# Nanobody recognition of a ribonuclease P protein

The target is the protein component of ribonuclease P, the enzyme that matures the 5′ ends of transfer RNAs, from an unclassified Oleiphilus bacterium.

Target sequence: MTETSDKTFPKSIRLLNAKDYSEVFSSVDIKISTQFFLCLARKRHDTNPRLGIIVAKKNVRLAVNRNRVKRLLRESFRHHKQDIPSYDIVLLAKHSSNQAEAEKISKELQYVWRKLKQKAKS

The site combines helical residues (Ala18, Lys19, Tyr21, Ser22, Phe25, Ser26, His95, Ser96), hydrophobic strand residues (Leu38, Ile54, Leu92, Ala93) and lysine-rich loops (Ala56 to Asn59, and Lys94). The binder is a 118-residue nanobody, numbered sequentially rather than by an antibody scheme.

Starting nanobody: EVQLVESGGGLVQAGGSLRLSCAASGSTLSDNINRWYRQAPGKQRELVASILLDGSTYYVDSVKGRFTISRDNAENTLYLQMNSLKPEDTAVYYCWDLDLGDSLEKYWGQGTQVTVSS

Structure prediction before any mutation:
């Protein structure tokens, strides 16, 4: 398999288990809060960023909507990975994402990645 | 107002067991991320165990296999079952709640003393 920022979401760019998530929550280096998302990031020593997604049932009640939000998050991360700094990133979907149009979600995610890059340089 | 109240601490002989409780008001624990921390005399506060929204758990190596974190959603209470206690487990134990609302607020309990005699 090739080393590319292609359409797949391989294990090498994902937070895989409760330990991975817990370590981000223990030491948050960057926090970005937007209308639709809360982004928590912890600096990595490796070269690639990793993404963990939380779409809680209390925030997005219908499974079809949770899966839609997760898909949009994974797609945005994959498309922008080259510009995302090497952090372990947890994205939490807020209740407001439940009703949001895909275009608005995508636009806000671009803002999140840009803001993360800016904060990573400080 | 969020309040976290720990109980169940005390003096116990090595090898013994204790169950800590953390009753929460003003926050729904099952909607959040919950943890137990501990602080031994002269040391920094350290993570002991975490429980996530989906009920998955994480433990530091020194307590793995001996301690169990759990949550009772109906009673809005977090637990730490501590078995096979050792003198090095002596510490003040703190309940911790991370409210996953828009501002990401952290709340601490007052702590409960656990003392393990040799």

Each step compares a variant with the incumbent, the best design so far. All structures and binding effects are computed, and none has been checked by experiment.

## 1. S103G

Ser103, in the binder's CDR3, has no steady contact with the target. Replacing it with glycine leaves predicted affinity essentially unchanged. Gly103 makes no steady contact either, and the starting design remains the incumbent.

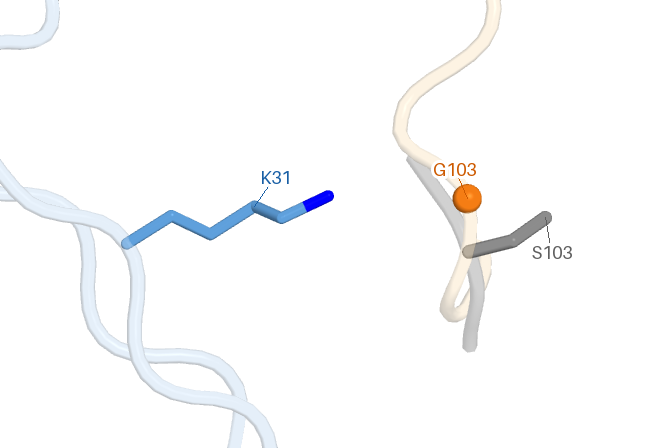
S103G near target Lys31, with the old side chain in gray, the new residue in orange and the target in blue. Here and below, any dashes link polar atoms that lie close in one sampled model; the description keeps to bonds found in a majority of the models.

## 2. L53N/L104F

Binder Leu53, in CDR2, grazes target Ile54 and Ala56, while Leu104, in CDR3, rests on target Leu38 and Leu40. Predicted affinity rises with the double mutation, which becomes the incumbent.

Asn53 keeps the same marginal contacts. Phe104 lies against target Leu38, Leu92 and Lys94, and binder Leu100 gives up its contact with Leu92. An aromatic ring plausibly suits this surface of leucines and the aliphatic part of a lysine, but neither mutation is tested alone, so the gain belongs to the pair.

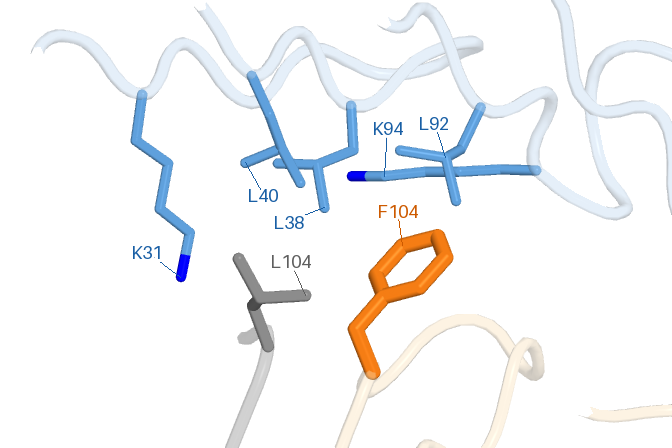
L104F with target Lys31, Leu38, Leu40, Leu92 and Lys94.

## 3. D54N

Binder Asp54, in CDR2, forms no lasting contact with the target. The asparagine variant is expected to be a weaker binder and is dropped. Asn54 also stays clear, so contacts do not explain the loss. Removing a negative charge may reduce long-range attraction to this basic protein.

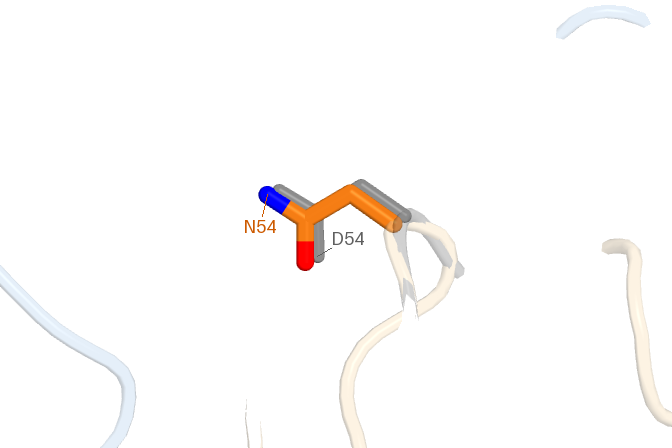
D54N, with no target residue close enough to be drawn.

## 4. S103G

The glycine mutation returns, now on the L53N/L104F background, where binder Ser103 still lacks a steady contact. It is predicted to be advantageous and is carried forward.

Gly103 gains no contact that would account for this. Its backbone freedom might help seat the neighboring Phe104, which was absent in step 1. A mutation's predicted value can thus differ between backgrounds.

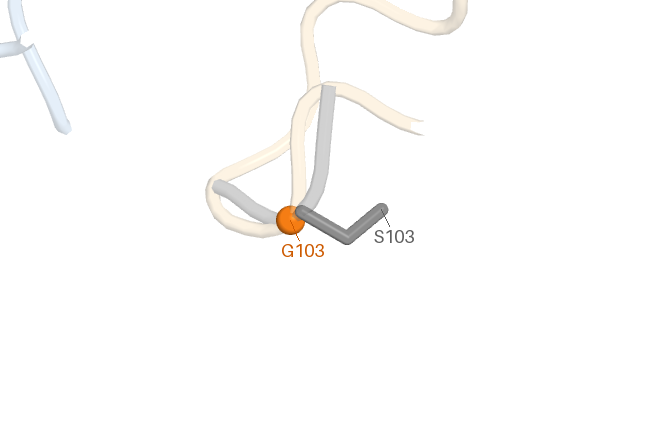
S103G, with no target residue within drawing range.

## 5. L52Q/G101M

Binder Leu52, in CDR2, sits against target Ala18 and Tyr21, and Gly101, in CDR3, brushes Lys58 and Asn59. Predicted affinity falls sharply when both are replaced, and the incumbent stands.

The variant cannot be placed reliably on the target. Glutamine brings a polar amide to a nonpolar contact, while methionine adds bulk and restricts a flexible loop position. Either could be responsible.

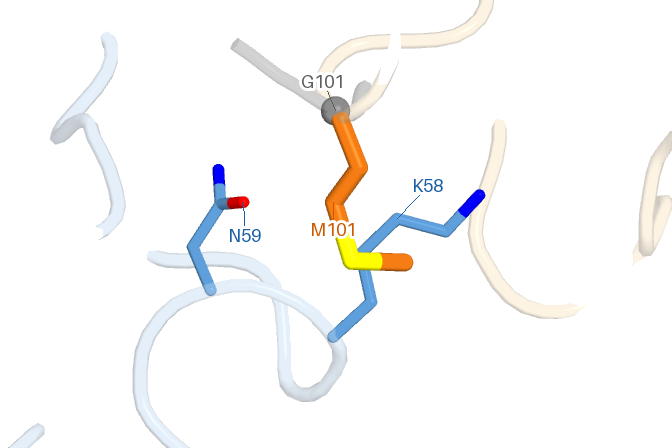
G101M beside target Lys58 and Asn59, with the variant laid onto the earlier design's pose.

## 6. F104K

Binder Phe104 covers target Leu38, Leu92 and Lys94. Lysine here is predicted to be severely damaging and is rejected.

Lys104 retains only a glancing contact with Leu38, and binder Asp102 comes away from Lys94. A flexible, positive side chain is probably a poor cover for the leucines and may also be repelled by Lys94.

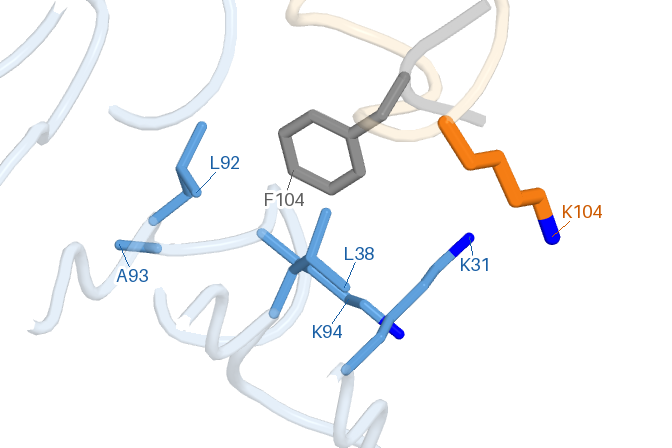
F104K with target Lys31, Leu38, Leu92, Ala93 and Lys94.

## 7. Y58E

Binder Tyr58, in CDR2, lies along the target helix at Ala18, Lys19 and Ser22. The glutamate variant is expected to be a much weaker binder, so tyrosine stays.

Glu58 still reaches Ala18 and Lys19 but not Ser22, and no salt bridge to the lysine appears. The broad face of the ring seems to matter more here than an opposite charge.

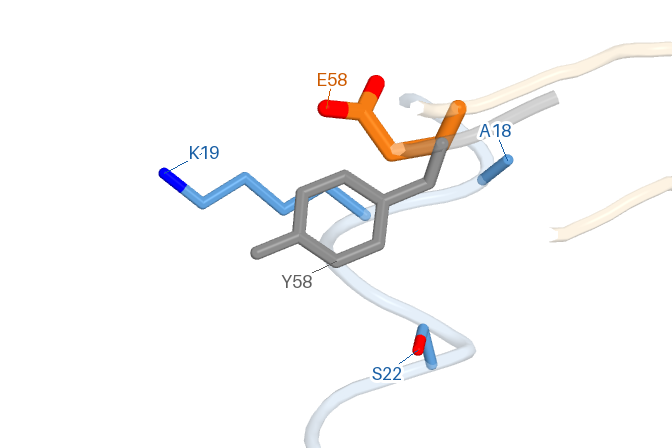
Y58E beside target Ala18, Lys19 and Ser22.

## 8. L100K

Binder Leu100, in CDR3, contacts target Ala56 and hydrogen-bonds through its backbone to Asn59. With lysine, predicted affinity falls steeply, and Leu100 is retained.

No dependable binding arrangement emerges. The likely difficulty is a positive charge placed at a nonpolar contact, close to target Lys57 and Lys58.

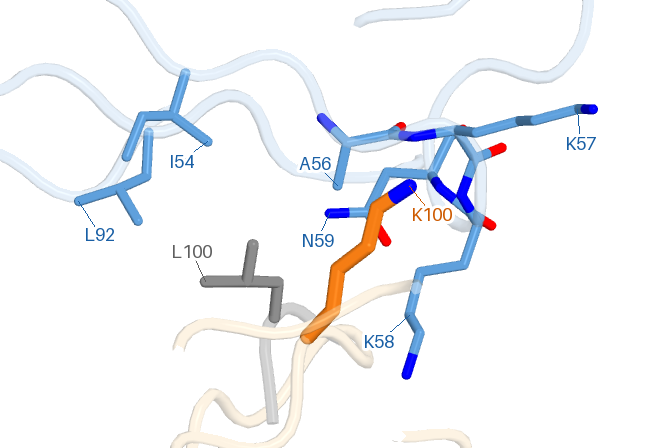
L100K, laid onto the earlier design's pose, with target Ile54, Ala56, Lys57, Lys58, Asn59 and Leu92.

## 9. S50A

Binder Ser50, in CDR2, forms a hydrogen bond with target Ser22. Alanine is predicted to be tolerated but offers no gain, so the incumbent is kept.

Ala50 only skims Ser22, and binder Arg35 no longer packs against that residue. The serine–serine bond apparently contributes little, perhaps because water satisfies the hydroxyls about as well.

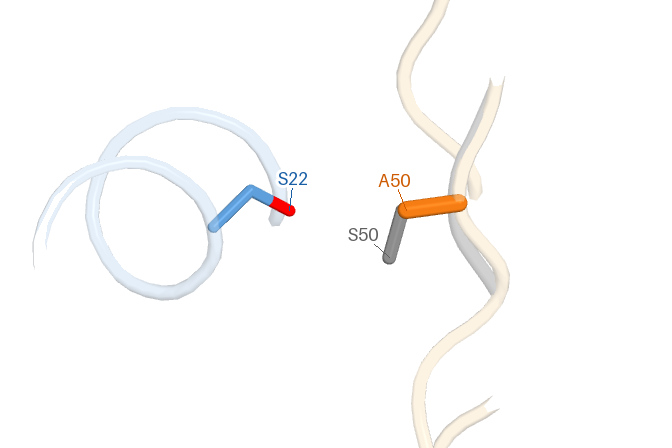
S50A opposite target Ser22.

## 10. N32Y/R35P

In the binder's CDR1, Asn32 hydrogen-bonds to target Lys58. Arg35 lies against target Ser22 and bonds to its backbone and to Ser26. Predicted affinity falls a long way for the pair, which is discarded.

Tyr32 makes faint contact with Asn59 and Leu92, and Pro35 has no steady partner. The nanobody shifts: its Ile33 gains contact with Tyr21 and Ser22, and its Leu47 with Ser22, while Leu100 leaves Ala56 and Asn59, and Asp102 leaves Lys94. Lost polar anchors and a proline-distorted strand are both plausible causes, and the two mutations cannot be separated.

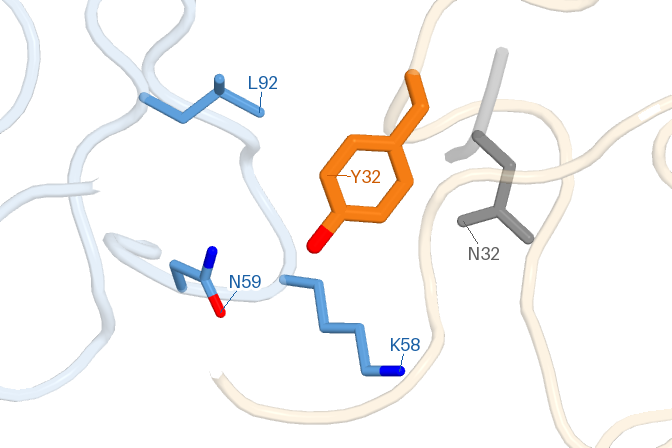
N32Y with target Lys58, Asn59 and Leu92.

## 11. I33E/L98P

Binder Ile33, in CDR1, and Leu98, in CDR3, both press on target Phe25. Mutating them together is predicted to be highly damaging, and the incumbent holds.

The resulting complex is too uncertain to assign contacts. Glutamate would put a charge against the phenyl ring, and proline would shorten the side chain and constrain CDR3. The result suggests that Phe25 needs nonpolar cover, without showing which change costs more.

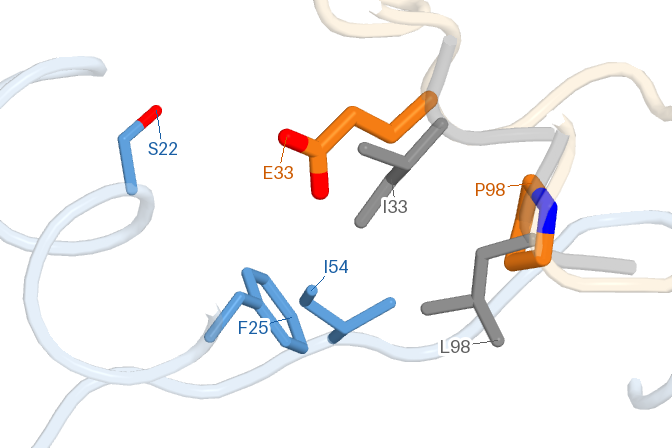
I33E/L98P, laid onto the earlier design's pose, with target Ser22, Phe25 and Ile54.

## 12. S50A/L100F

Binder Ser50 bonds to target Ser22, while Leu100 touches Ala56 and makes its backbone bond to Asn59. This combination is expected to bind far more weakly and is set aside.

Ala50 and Arg35 loosen their hold on Ser22 as in step 9. Phe100 keeps the Asn59 bond and spreads over target Ile54, Ala56, Lys58 and Leu92, but binder Asp102 loses Lys94. Since S50A alone is tolerated, L100F is the likelier cause, perhaps because the ring displaces the rest of CDR3. A wider contact need not mean a better fit.

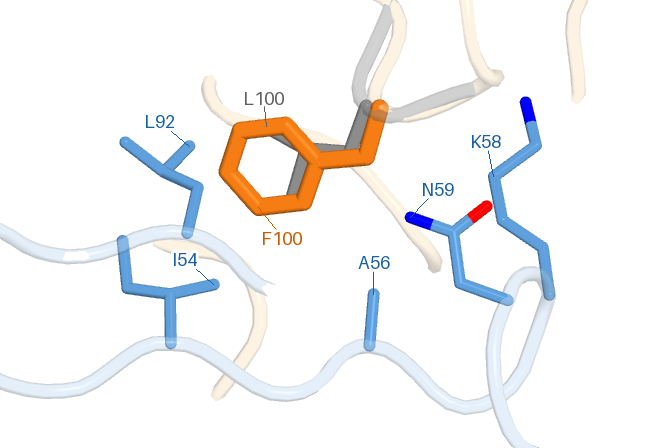
L100F among target Ile54, Ala56, Lys58, Asn59 and Leu92.

## 13. N53P

Binder Asn53 lightly touches target Ile54 and Ala56. Proline brings a large fall in predicted affinity and is not adopted.

Pro53 has no steady contact. Binder Leu52 loses Ala18, Leu100 trades Ala56 and Asn59 for Leu92, and Phe104 picks up Leu40. Such scattered changes suggest that proline alters the CDR2 backbone and, through it, the seating of the nanobody.

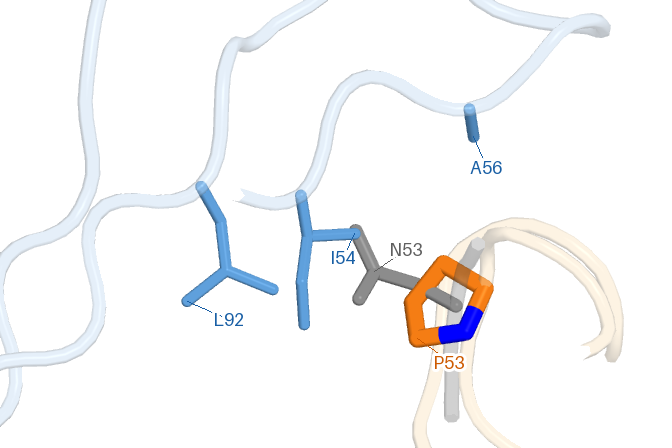
N53P with target Ile54, Ala56 and Leu92, the old binder laid onto the new pose.

## 14. L98F

Binder Leu98 rests on target Phe25. With phenylalanine in its place, predicted affinity rises, and the variant becomes the incumbent.

Phe98 keeps the Phe25 contact and extends to target Leu92. The larger, flat side chain probably covers this hydrophobic patch more fully and provides an aromatic partner for Phe25.

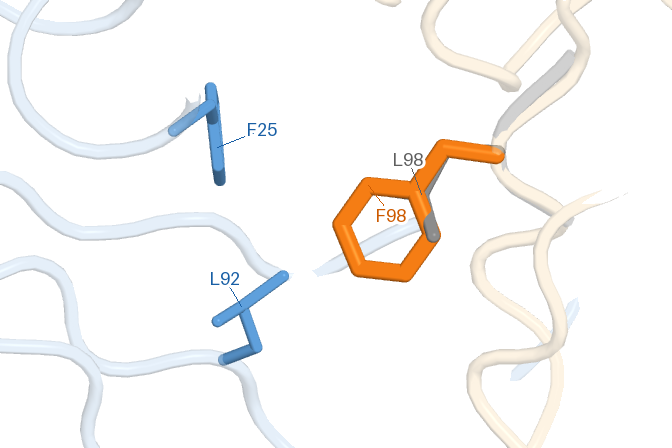
L98F with target Phe25 and Leu92.

## 15. F98Y

Binder Phe98 spans target Phe25 and Leu92. Tyrosine leaves predicted affinity about level, so phenylalanine remains.

Tyr98 holds Phe25 but not Leu92, and the backbone bond from binder Thr28 to target Lys58 disappears. Because these losses carry no clear cost, the aromatic ring against Phe25 is probably the feature that matters most at this position.

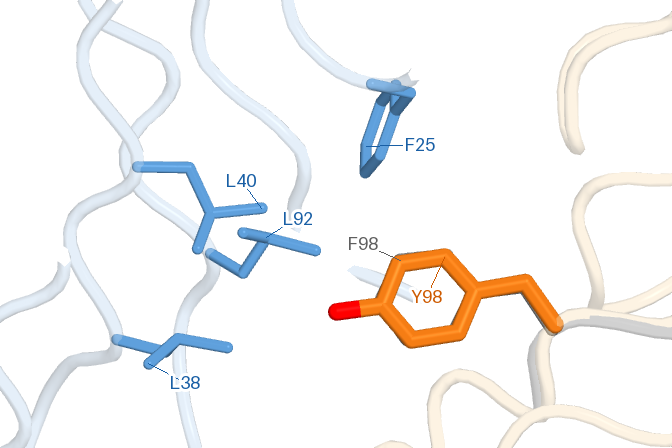
F98Y with target Phe25, Leu38, Leu40 and Leu92.

## 16. N53P

Proline is tried on the Phe98 background, where binder Asn53 still grazes target Ile54 and Ala56. The mutation is predicted to be strongly damaging, and the incumbent is unchanged.

Pro53 again lacks a steady contact. Binder Asp31 exchanges Ala56 and its bond to the Lys57 backbone for packing on Lys58. Ser50 loses its bond to target Ser22, while Arg35 gains one. The rearrangement differs from that in step 13, but both point to a backbone that accommodates proline poorly.

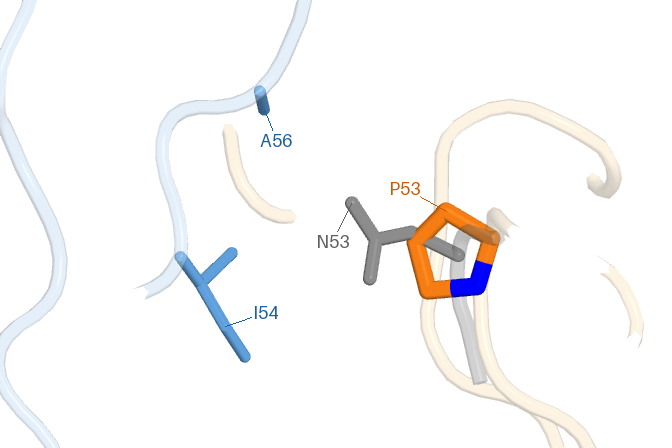
N53P with target Ile54 and Ala56.

## The resulting design

The best design carries L53N/L98F/S103G/L104F. It has a confidently modeled interface and is expected to be a much stronger binder than the starting nanobody.

Final nanobody: EVQLVESGGGLVQAGGSLRLSCAASGSTLSDNINRWYRQAPGKQRELVASILNDGSTYYVDSVKGRFTISRDNAENTLYLQMNSLKPEDTAVYYCWDFDLGDGFEKYWGQGTQVTVSS

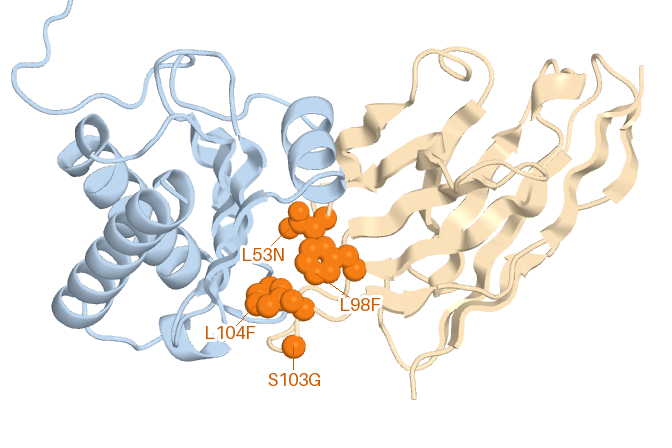
The final complex, with the target in pale blue, the binder in pale orange and side chains that differ from the start as orange spheres.

## What the predictions favor

The predictions favor nonpolar cover for the target's hydrophobic surface. Binder Ile33 and an aromatic residue at 98, phenylalanine or tyrosine, meet Phe25, while Phe104 covers Leu38, Leu92 and Lys94. Binder Leu52 and Tyr58 lie along the helix that includes Ala18. Position 100, against target Ala56, does best with leucine among the residues tried.

Polar contacts surround this core, although most are not tested individually. Binder Arg35 bonds to target Ser22 and Ser26. Binder Thr28, Asp31 and Asn32 hydrogen-bond to target Lys58, and Asp99 forms a salt bridge with it. Binder Asp102 engages target Lys94 and His95. The hydroxyl of binder Ser50 appears dispensable, whereas Asp54 and, in this background, Gly103 are favored without steady contact.

The changes to avoid are lysine at binder positions 100 or 104, glutamate at 58, proline at 53 and probably phenylalanine at 100. L52Q/G101M, N32Y/R35P and I33E/L98P are disfavored as pairs. Despite its many lysines, this site is predicted to prefer well-fitted hydrophobic side chains at its center, with acidic and polar groups around them.